# Side chains at an antibody interface with a LuxR family regulator

The target is a LuxR family transcriptional regulator from Pedobacter, possibly a single domain of it: MHCIFFMVTLKMYENRSSILTEKQYRVLQLVSEGLTNAEIGEKISISKRTVEGIRAELMVITKTKNTAALISHCFRCGILV

The starting antibody Fv, numbered sequentially along each chain: VH: EVQLQESGAELMKPGASVKISCKATGYTITDNAIEWIKQRPGHSLEWIGEILIGSGFTYYNEKVKGKVTFTADASSNTAYMQLSSLTSEDSAVYYCARWDMGGSYWGQGTTLTVSS VL: DIELTQSPATLSVTPGDSVSLSCRASQSVDILLHWYQQKSHESPRLLIKYTSTSLSGIPSRFSGSGSGTDFTLSINSVETEDFGVYFCQQSKEDPATFGGGTKLDIK

Co-folded model of the target and the binder:
Amino acid sequence: MHCIFFMVTLKMYENRSSILTEKQYRVLQLVSEGLTNAEIGEKISISKRTVEGIRAELMVITKTKNTAALISHCFRCGILV
Amino acid sequence: EVQLQESGAELMKPGASVKISCKATGYTITDNAIEWIKQRPGHSLEWIGEILIGSGFTYYNEKVKGKVTFTADASSNTAYMQLSSLTSEDSAVYYCARWDMGGSYWGQGTTLTVSS
Amino acid sequence: DIELTQSPATLSVTPGDSVSLSCRASQSVDILLHWYQQKSHESPRLLIKYTSTSLSGIPSRFSGSGSGTDFTLSINSVETEDFGVYFCQQSKEDPATFGGGTKLDIK
Repeated sequence: MHCIFFMVTLKMYENRSSILTEKQYRVLQLVSEGLTNAEIGEKISISKRTVEGIRAELMVITKTKNTAALISHCFRCGILV
Repeated sequence: EVQLQESGAELMKPGASVKISCKATGYTITDNAIEWIKQRPGHSLEWIGEILIGSGFTYYNEKVKGKVTFTADASSNTAYMQLSSLTSEDSAVYYCARWDMGGSYWGQGTTLTVSS
Repeated sequence: DIELTQSPATLSVTPGDSVSLSCRASQSVDILLHWYQQKSHESPRLLIKYTSTSLSGIPSRFSGSGSGTDFTLSINSVETEDFGVYFCQQSKEDPATFGGGTKLDIK
């Protein structure tokens, strides 16, 4: 998915622009702040295994292969600021 | 290589308590979570919950609330599961496991038999 | 809790046969479905994670497919070492849940 295509799609559905659930976005923020899966799980009251699942979903959605690529992509495309 | 070594088989009477240990050896990372899984003979696997060895944070399956208590000793990299008020329904093999994105590692299982 | 329903309960096959094992979830688990093999008196072994990603050292005859609620584990040309019970497991939501298993027996 190209950033330009992704951003154009978001503008067309502005009030529907979130392609991430609230929980997915919250996990993404905490990952970008440097928290570990365990720390994230404690903070939002879910198991570490569920945090790992959410991160795997995020990588599928963004077509990225690791955490560094995920975070870099999200900053470049304006999902994170 | 990561290995999980559980304590040995237990034969217990109804109403007693038991504490099963799971020692991780080989490679240690700061975010070690130990998962606990129950398997009754001829049945599927049931997730009991997890403990984070470093922080001691616990997360329980609601179905085991009040039955199970997790503890850990970070200095020895060992997790513990205590089962209280034992009944015959607690007779099972109990596994500890470490699940992560690189794979899964399972203890050999601890057989608990509860009989009068 | 998300229920996982495995079918069939038992498959009896001759070595060399190809088989498919089904796992259906009560609600979408996206790709967060994993497959385990358990032989008699052994701990489970993870074969496939995230629907279709094989772990290192798993024979290529094992493959996974599906998404959402409908998942399949395929074994091409079953070998005698493959007999045992196969479980699916979801990691979409707490608590983690397992299917009831499919027993793969020799015919």

Every structure and effect on binding described here comes from computation, not experiment.

## Around the target's A38, E42 and S47

Summary for light-chain D94E: a predicted setback. In the parent sequence, this CDR-L3 aspartate packs against the target's S47 and hydrogen-bonds to its backbone, its side chain and nearby T50. Glutamate keeps the charge but may be too long for that arrangement, although the candidate has no reliable pose to check.

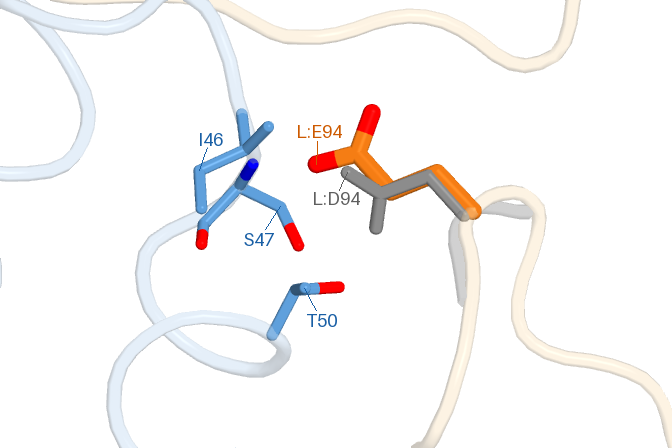
Light-chain D94E, overlaid on the parent's pose, with the old side chain gray, the new one orange and target I46, S47 and T50 blue. Dashes in these pictures mark polar contacts in a single prediction; the text follows the consensus of the predictions, so the two can differ.

With heavy-chain L52V and light-chain L32G, the complex is predicted to bind less tightly than the parent sequence. Heavy-chain L52 normally rests on the target's A38, and light-chain L32 on its G53 and E57. Both changes remove nonpolar bulk, but the uncertain pose leaves the cause open.

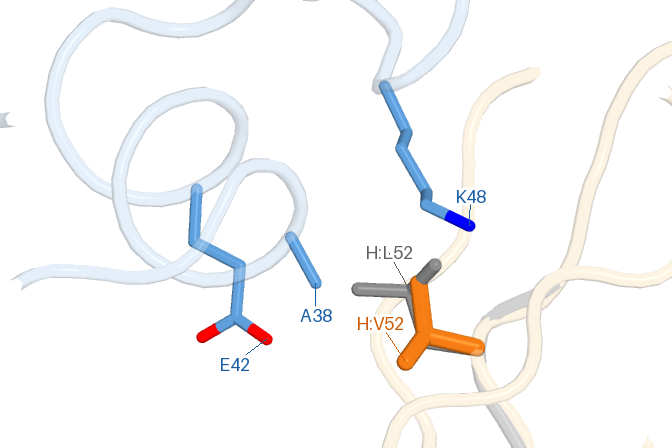
Heavy-chain L52V, overlaid on the parent's pose, near target A38, E42 and K48.

The modelled outcome of heavy-chain F57W with light-chain D30V is a large gain in binding. In CDR-H2, phenylalanine touches only the target's E42, whereas the broader tryptophan also covers G41 and S45. In CDR-L1, valine packs against the target's E57, replacing an aspartate that sat close to this like charge. Elsewhere, heavy-chain E35 gains a salt bridge to target R49, and heavy-chain W99 gains hydrogen bonds to target K48 and E52. Wider packing and less repulsion may both help, and the pair enters the parent sequence.

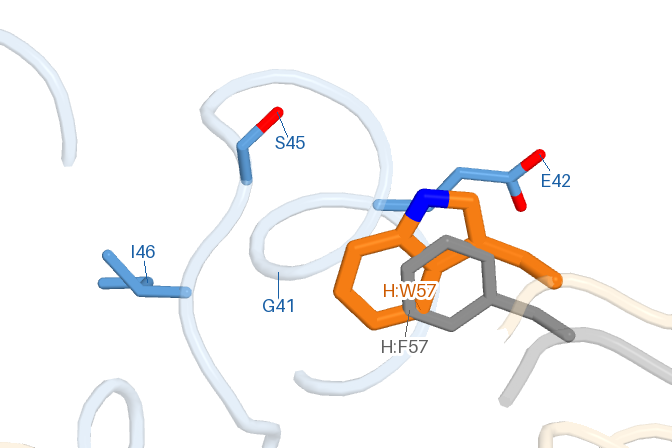
Heavy-chain F57W beside target G41, E42, S45 and I46.

Summary for heavy-chain L52F with light-chain D94E: a large predicted setback. A bulky ring replaces the leucine on the target's A38, and the acid facing its S47 is again lengthened. No dependable pose emerges, so the phenylalanine's share of the loss is unknown.

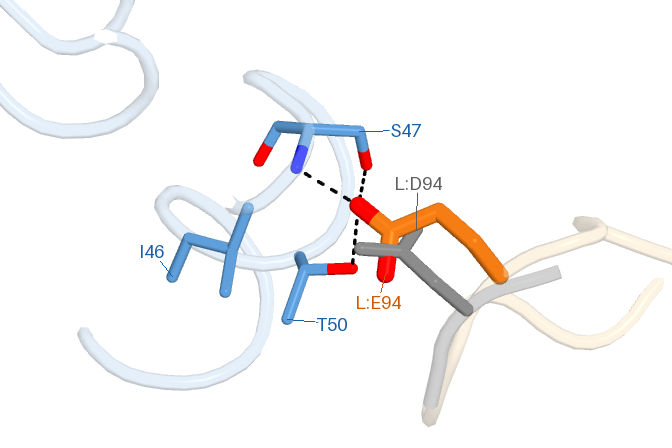
Light-chain D94E beside target I46, S47 and T50.

The heavy-chain A33V candidate is expected to bind far more tightly than the parent sequence. This CDR-H1 alanine touches only the target's K48, while valine also reaches A38, and heavy-chain D31 gains a salt bridge to that lysine. Two extra methyl groups plausibly fill spare room. The change is carried forward.

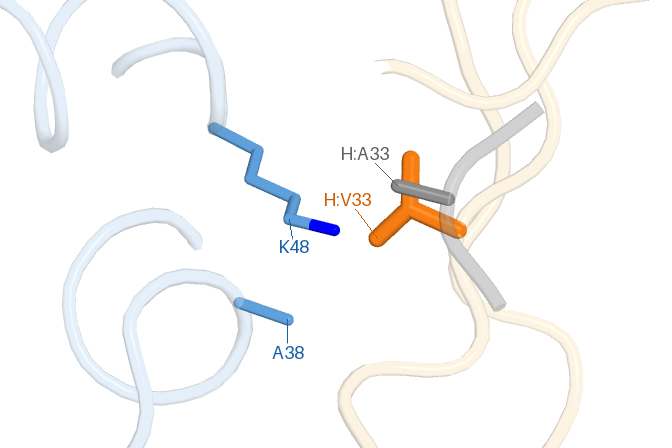
Heavy-chain A33V beside target A38 and K48.

The computed outcome of heavy-chain L52V with S55N is a large loss of binding. Asparagine preserves serine's hydrogen bond to the target's E42, but the shorter valine only grazes A38. Salt bridges from heavy-chain D31 and E35 to target K48 and R49 also disappear. Leucine's reach may help seat the heavy chain, though neither change is tested alone.

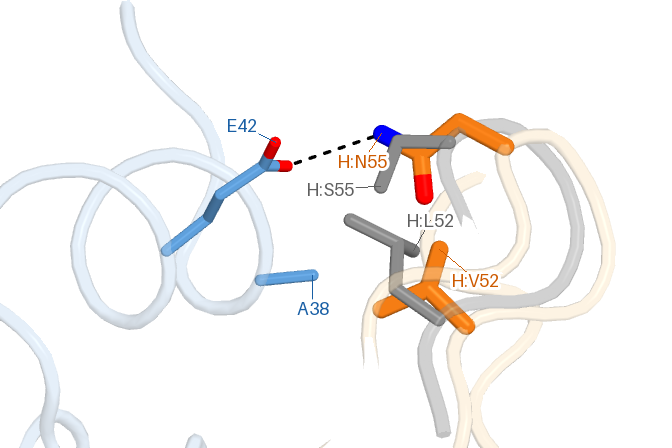
Heavy-chain L52V and S55N beside target A38 and E42.

## The target's S45–T50 stretch and the helix beyond

Summary for light-chain L32M with D94W: a major setback in predicted binding. Methionine keeps the contact with the target's G53 but trades E57 for I54. Tryptophan spreads over the target's S45, I46 and S47 while giving up all of the aspartate's hydrogen bonds, which suggests that extra surface is a poor substitute here.

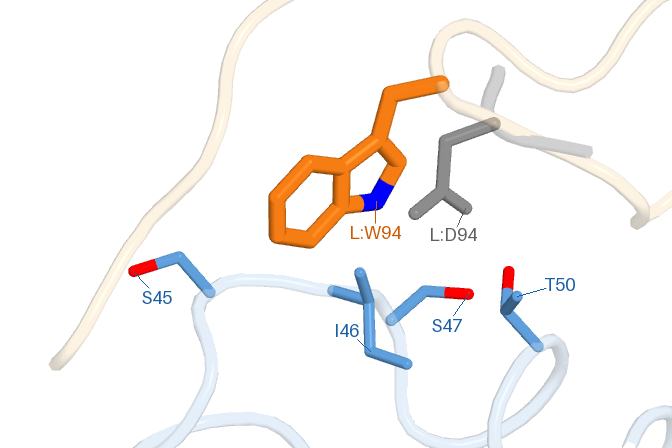
Light-chain D94W beside target S45, I46, S47 and T50.

With light-chain D94H alone, the complex is modelled as binding far less tightly than the parent sequence. Its pose is unreliable, but a largely neutral ring probably cannot reproduce the compact carboxylate's bonds to the target's S47 and T50.

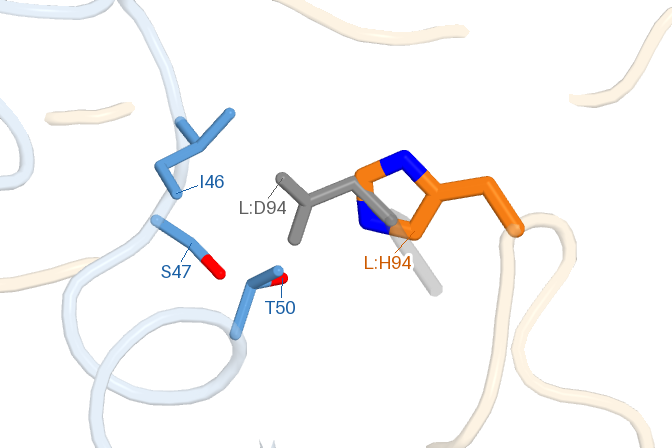
Light-chain D94H beside target I46, S47 and T50.

The expected outcome of light-chain L32K with D94Q is a steep loss of binding. Lysine retains leucine's packing and forms a salt bridge to the target's E57, but light-chain K92 loses its own bridge to that residue. Glutamine keeps the hydrogen bond to target T50 and drops those to S47. The candidate thus seems to swap one ion pair for another while thinning a polar network.

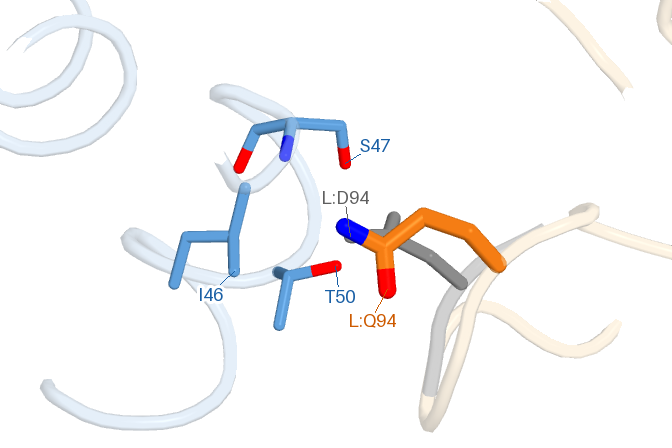
Light-chain D94Q beside target I46, S47 and T50.

Summary for heavy-chain Y59V: a predicted setback. The CDR-H2 tyrosine lies against the target's I46 and S47, which valine hardly reaches, and heavy-chain S55 loses its hydrogen bond to target E42. The ring's length appears to matter along this target loop.

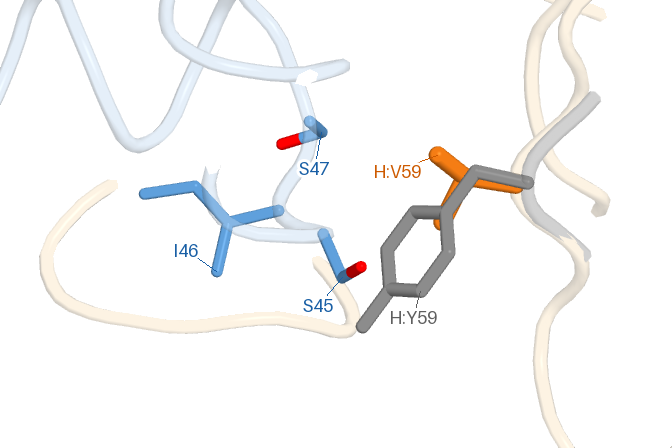
Heavy-chain Y59V beside target S45, I46 and S47.

The candidate with heavy-chain V33Q and W57Y is predicted to bind much less tightly than the parent sequence. Glutamine still touches the target's K48 but leaves A38. Tyrosine keeps the target's G41 and E42 and hydrogen-bonds to the I46 backbone, yet no longer covers S45. The new bond apparently cannot offset the packing lost across the two positions.

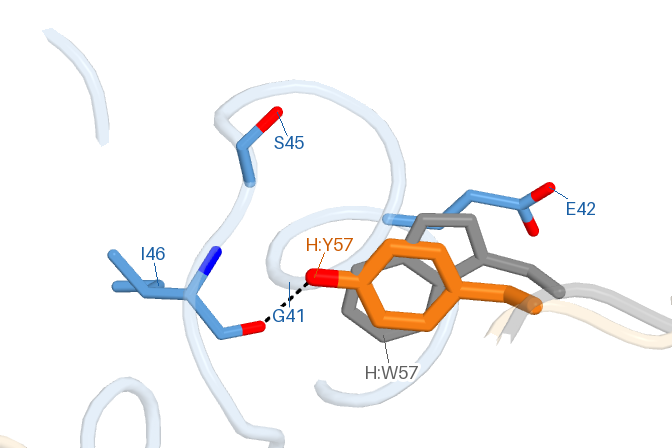
Heavy-chain W57Y beside target G41, E42, S45 and I46.

The modelled outcome of heavy-chain M101E with light-chain L32S is a gain in binding. In CDR-H3, methionine only brushes the target's E52, and glutamate has no consistent target contact. Serine largely withdraws from the target's G53 and E57, and light-chain I31 leaves target V60. Meanwhile, light-chain Y50 gains packing on target E52 and G53 and a hydrogen bond to E52.

A closer fit of this tyrosine may contribute, but its E52 contacts also appear in the poorer L32M and L32K candidates, so the contacts do not fully explain the gain. Both changes join the parent sequence.

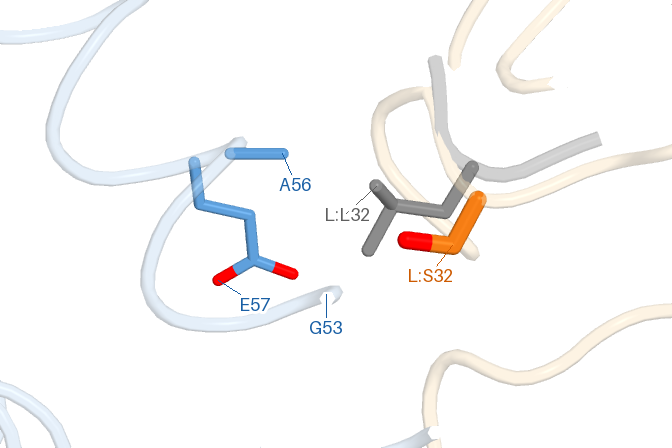
Light-chain L32S beside target G53, A56 and E57.

## CDR-H2 and the CDR3 loops

Summary for heavy-chain L52P with light-chain D94T: a large computed setback. Proline gives up leucine's steady contact with the target's A38, while threonine touches its S47 without the aspartate's hydrogen bonds. Heavy-chain S55 and W57 also lose contacts with target E42 and G41, respectively, perhaps because proline distorts CDR-H2.

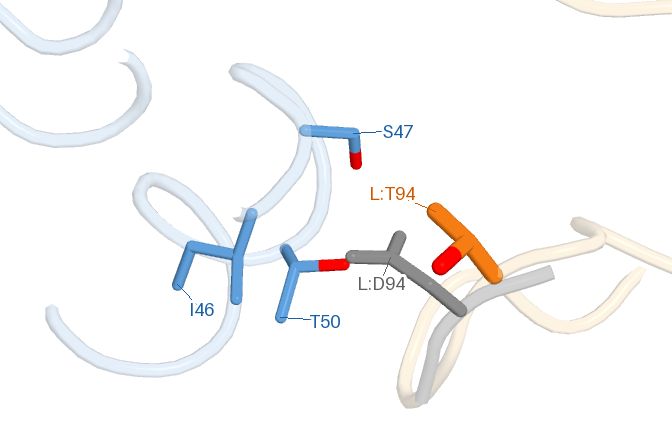
Light-chain D94T beside target I46, S47 and T50.

With heavy-chain W57R and W99R, the complex is expected to bind far less tightly than the parent sequence. One tryptophan normally covers the target's G41, E42 and S45, while the other packs on R49 and bonds to K48 and E52. Arginine lacks their broad rings, and at heavy-chain 99 it could repel the target's K48 and R49. Without a trustworthy pose, this remains conjecture.

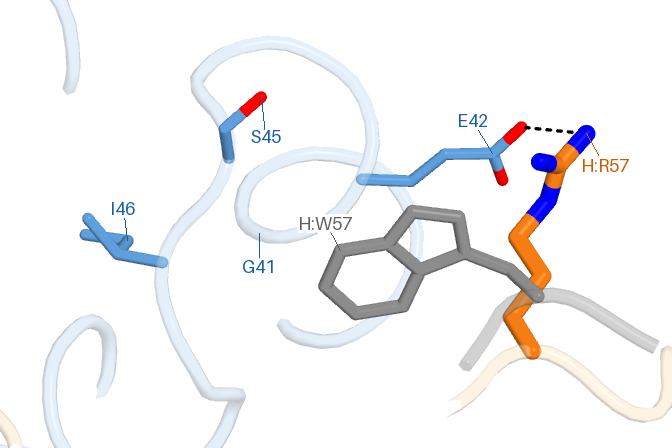
Heavy-chain W57R beside target G41, E42, S45 and I46.

The predicted outcome of heavy-chain W57T is a large loss of binding. Threonine touches and hydrogen-bonds to the target's E42 but abandons G41 and S45. This single change supports the idea that broad coverage matters more here than an added polar bond.

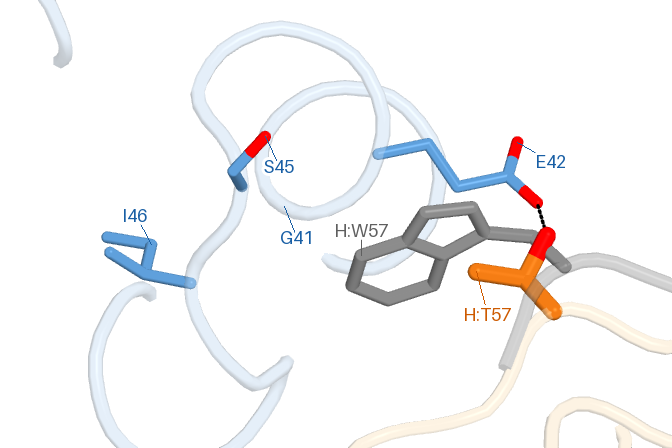
Heavy-chain W57T beside target G41, E42, S45 and I46.

## What the target wants from a binder

The best design carries heavy-chain A33V, F57W and M101E with light-chain D30V and L32S. Its modelled interface is confident, and its predicted binding is far better than the starting antibody's.

Its sequence is: VH: EVQLQESGAELMKPGASVKISCKATGYTITDNVIEWIKQRPGHSLEWIGEILIGSGWTYYNEKVKGKVTFTADASSNTAYMQLSSLTSEDSAVYYCARWDEGGSYWGQGTTLTVSS VL: DIELTQSPATLSVTPGDSVSLSCRASQSVVISLHWYQQKSHESPRLLIKYTSTSLSGIPSRFSGSGSGTDFTLSINSVETEDFGVYFCQQSKEDPATFGGGTKLDIK

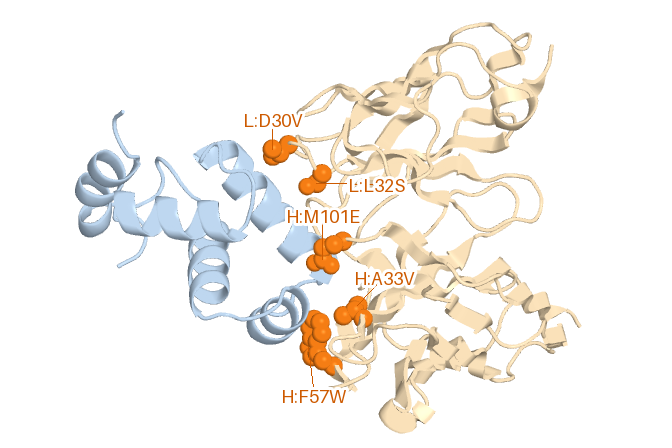
The final complex, with the target pale blue, the binder pale orange and side chains that differ from the start as orange spheres.

On the heavy chain, the predictions favor tryptophan at 57 across the target's G41, E42 and S45, tyrosine at 59 along its I46 and S47, and a compact valine at 33 against its K48. They also support keeping heavy-chain L52 on target A38 and heavy-chain W99 on target R49, although these are only changed alongside other positions. Heavy-chain E35 supplies a salt bridge to the same arginine.

On the light chain, they favor aspartate at 94 for the target's S47 and T50, since every candidate replacing it fares worse. Near the target's E57, the preferred design has a neutral light-chain V30, a small S32 and a salt-bridging K92, with light-chain Y50 lying over target E52, G53 and A56.

The predictions argue against shrinking the CDR-H2 aromatics, trading the light-chain D94 hydrogen bonds for length or bulk and, more tentatively, placing an acid next to the target's E57.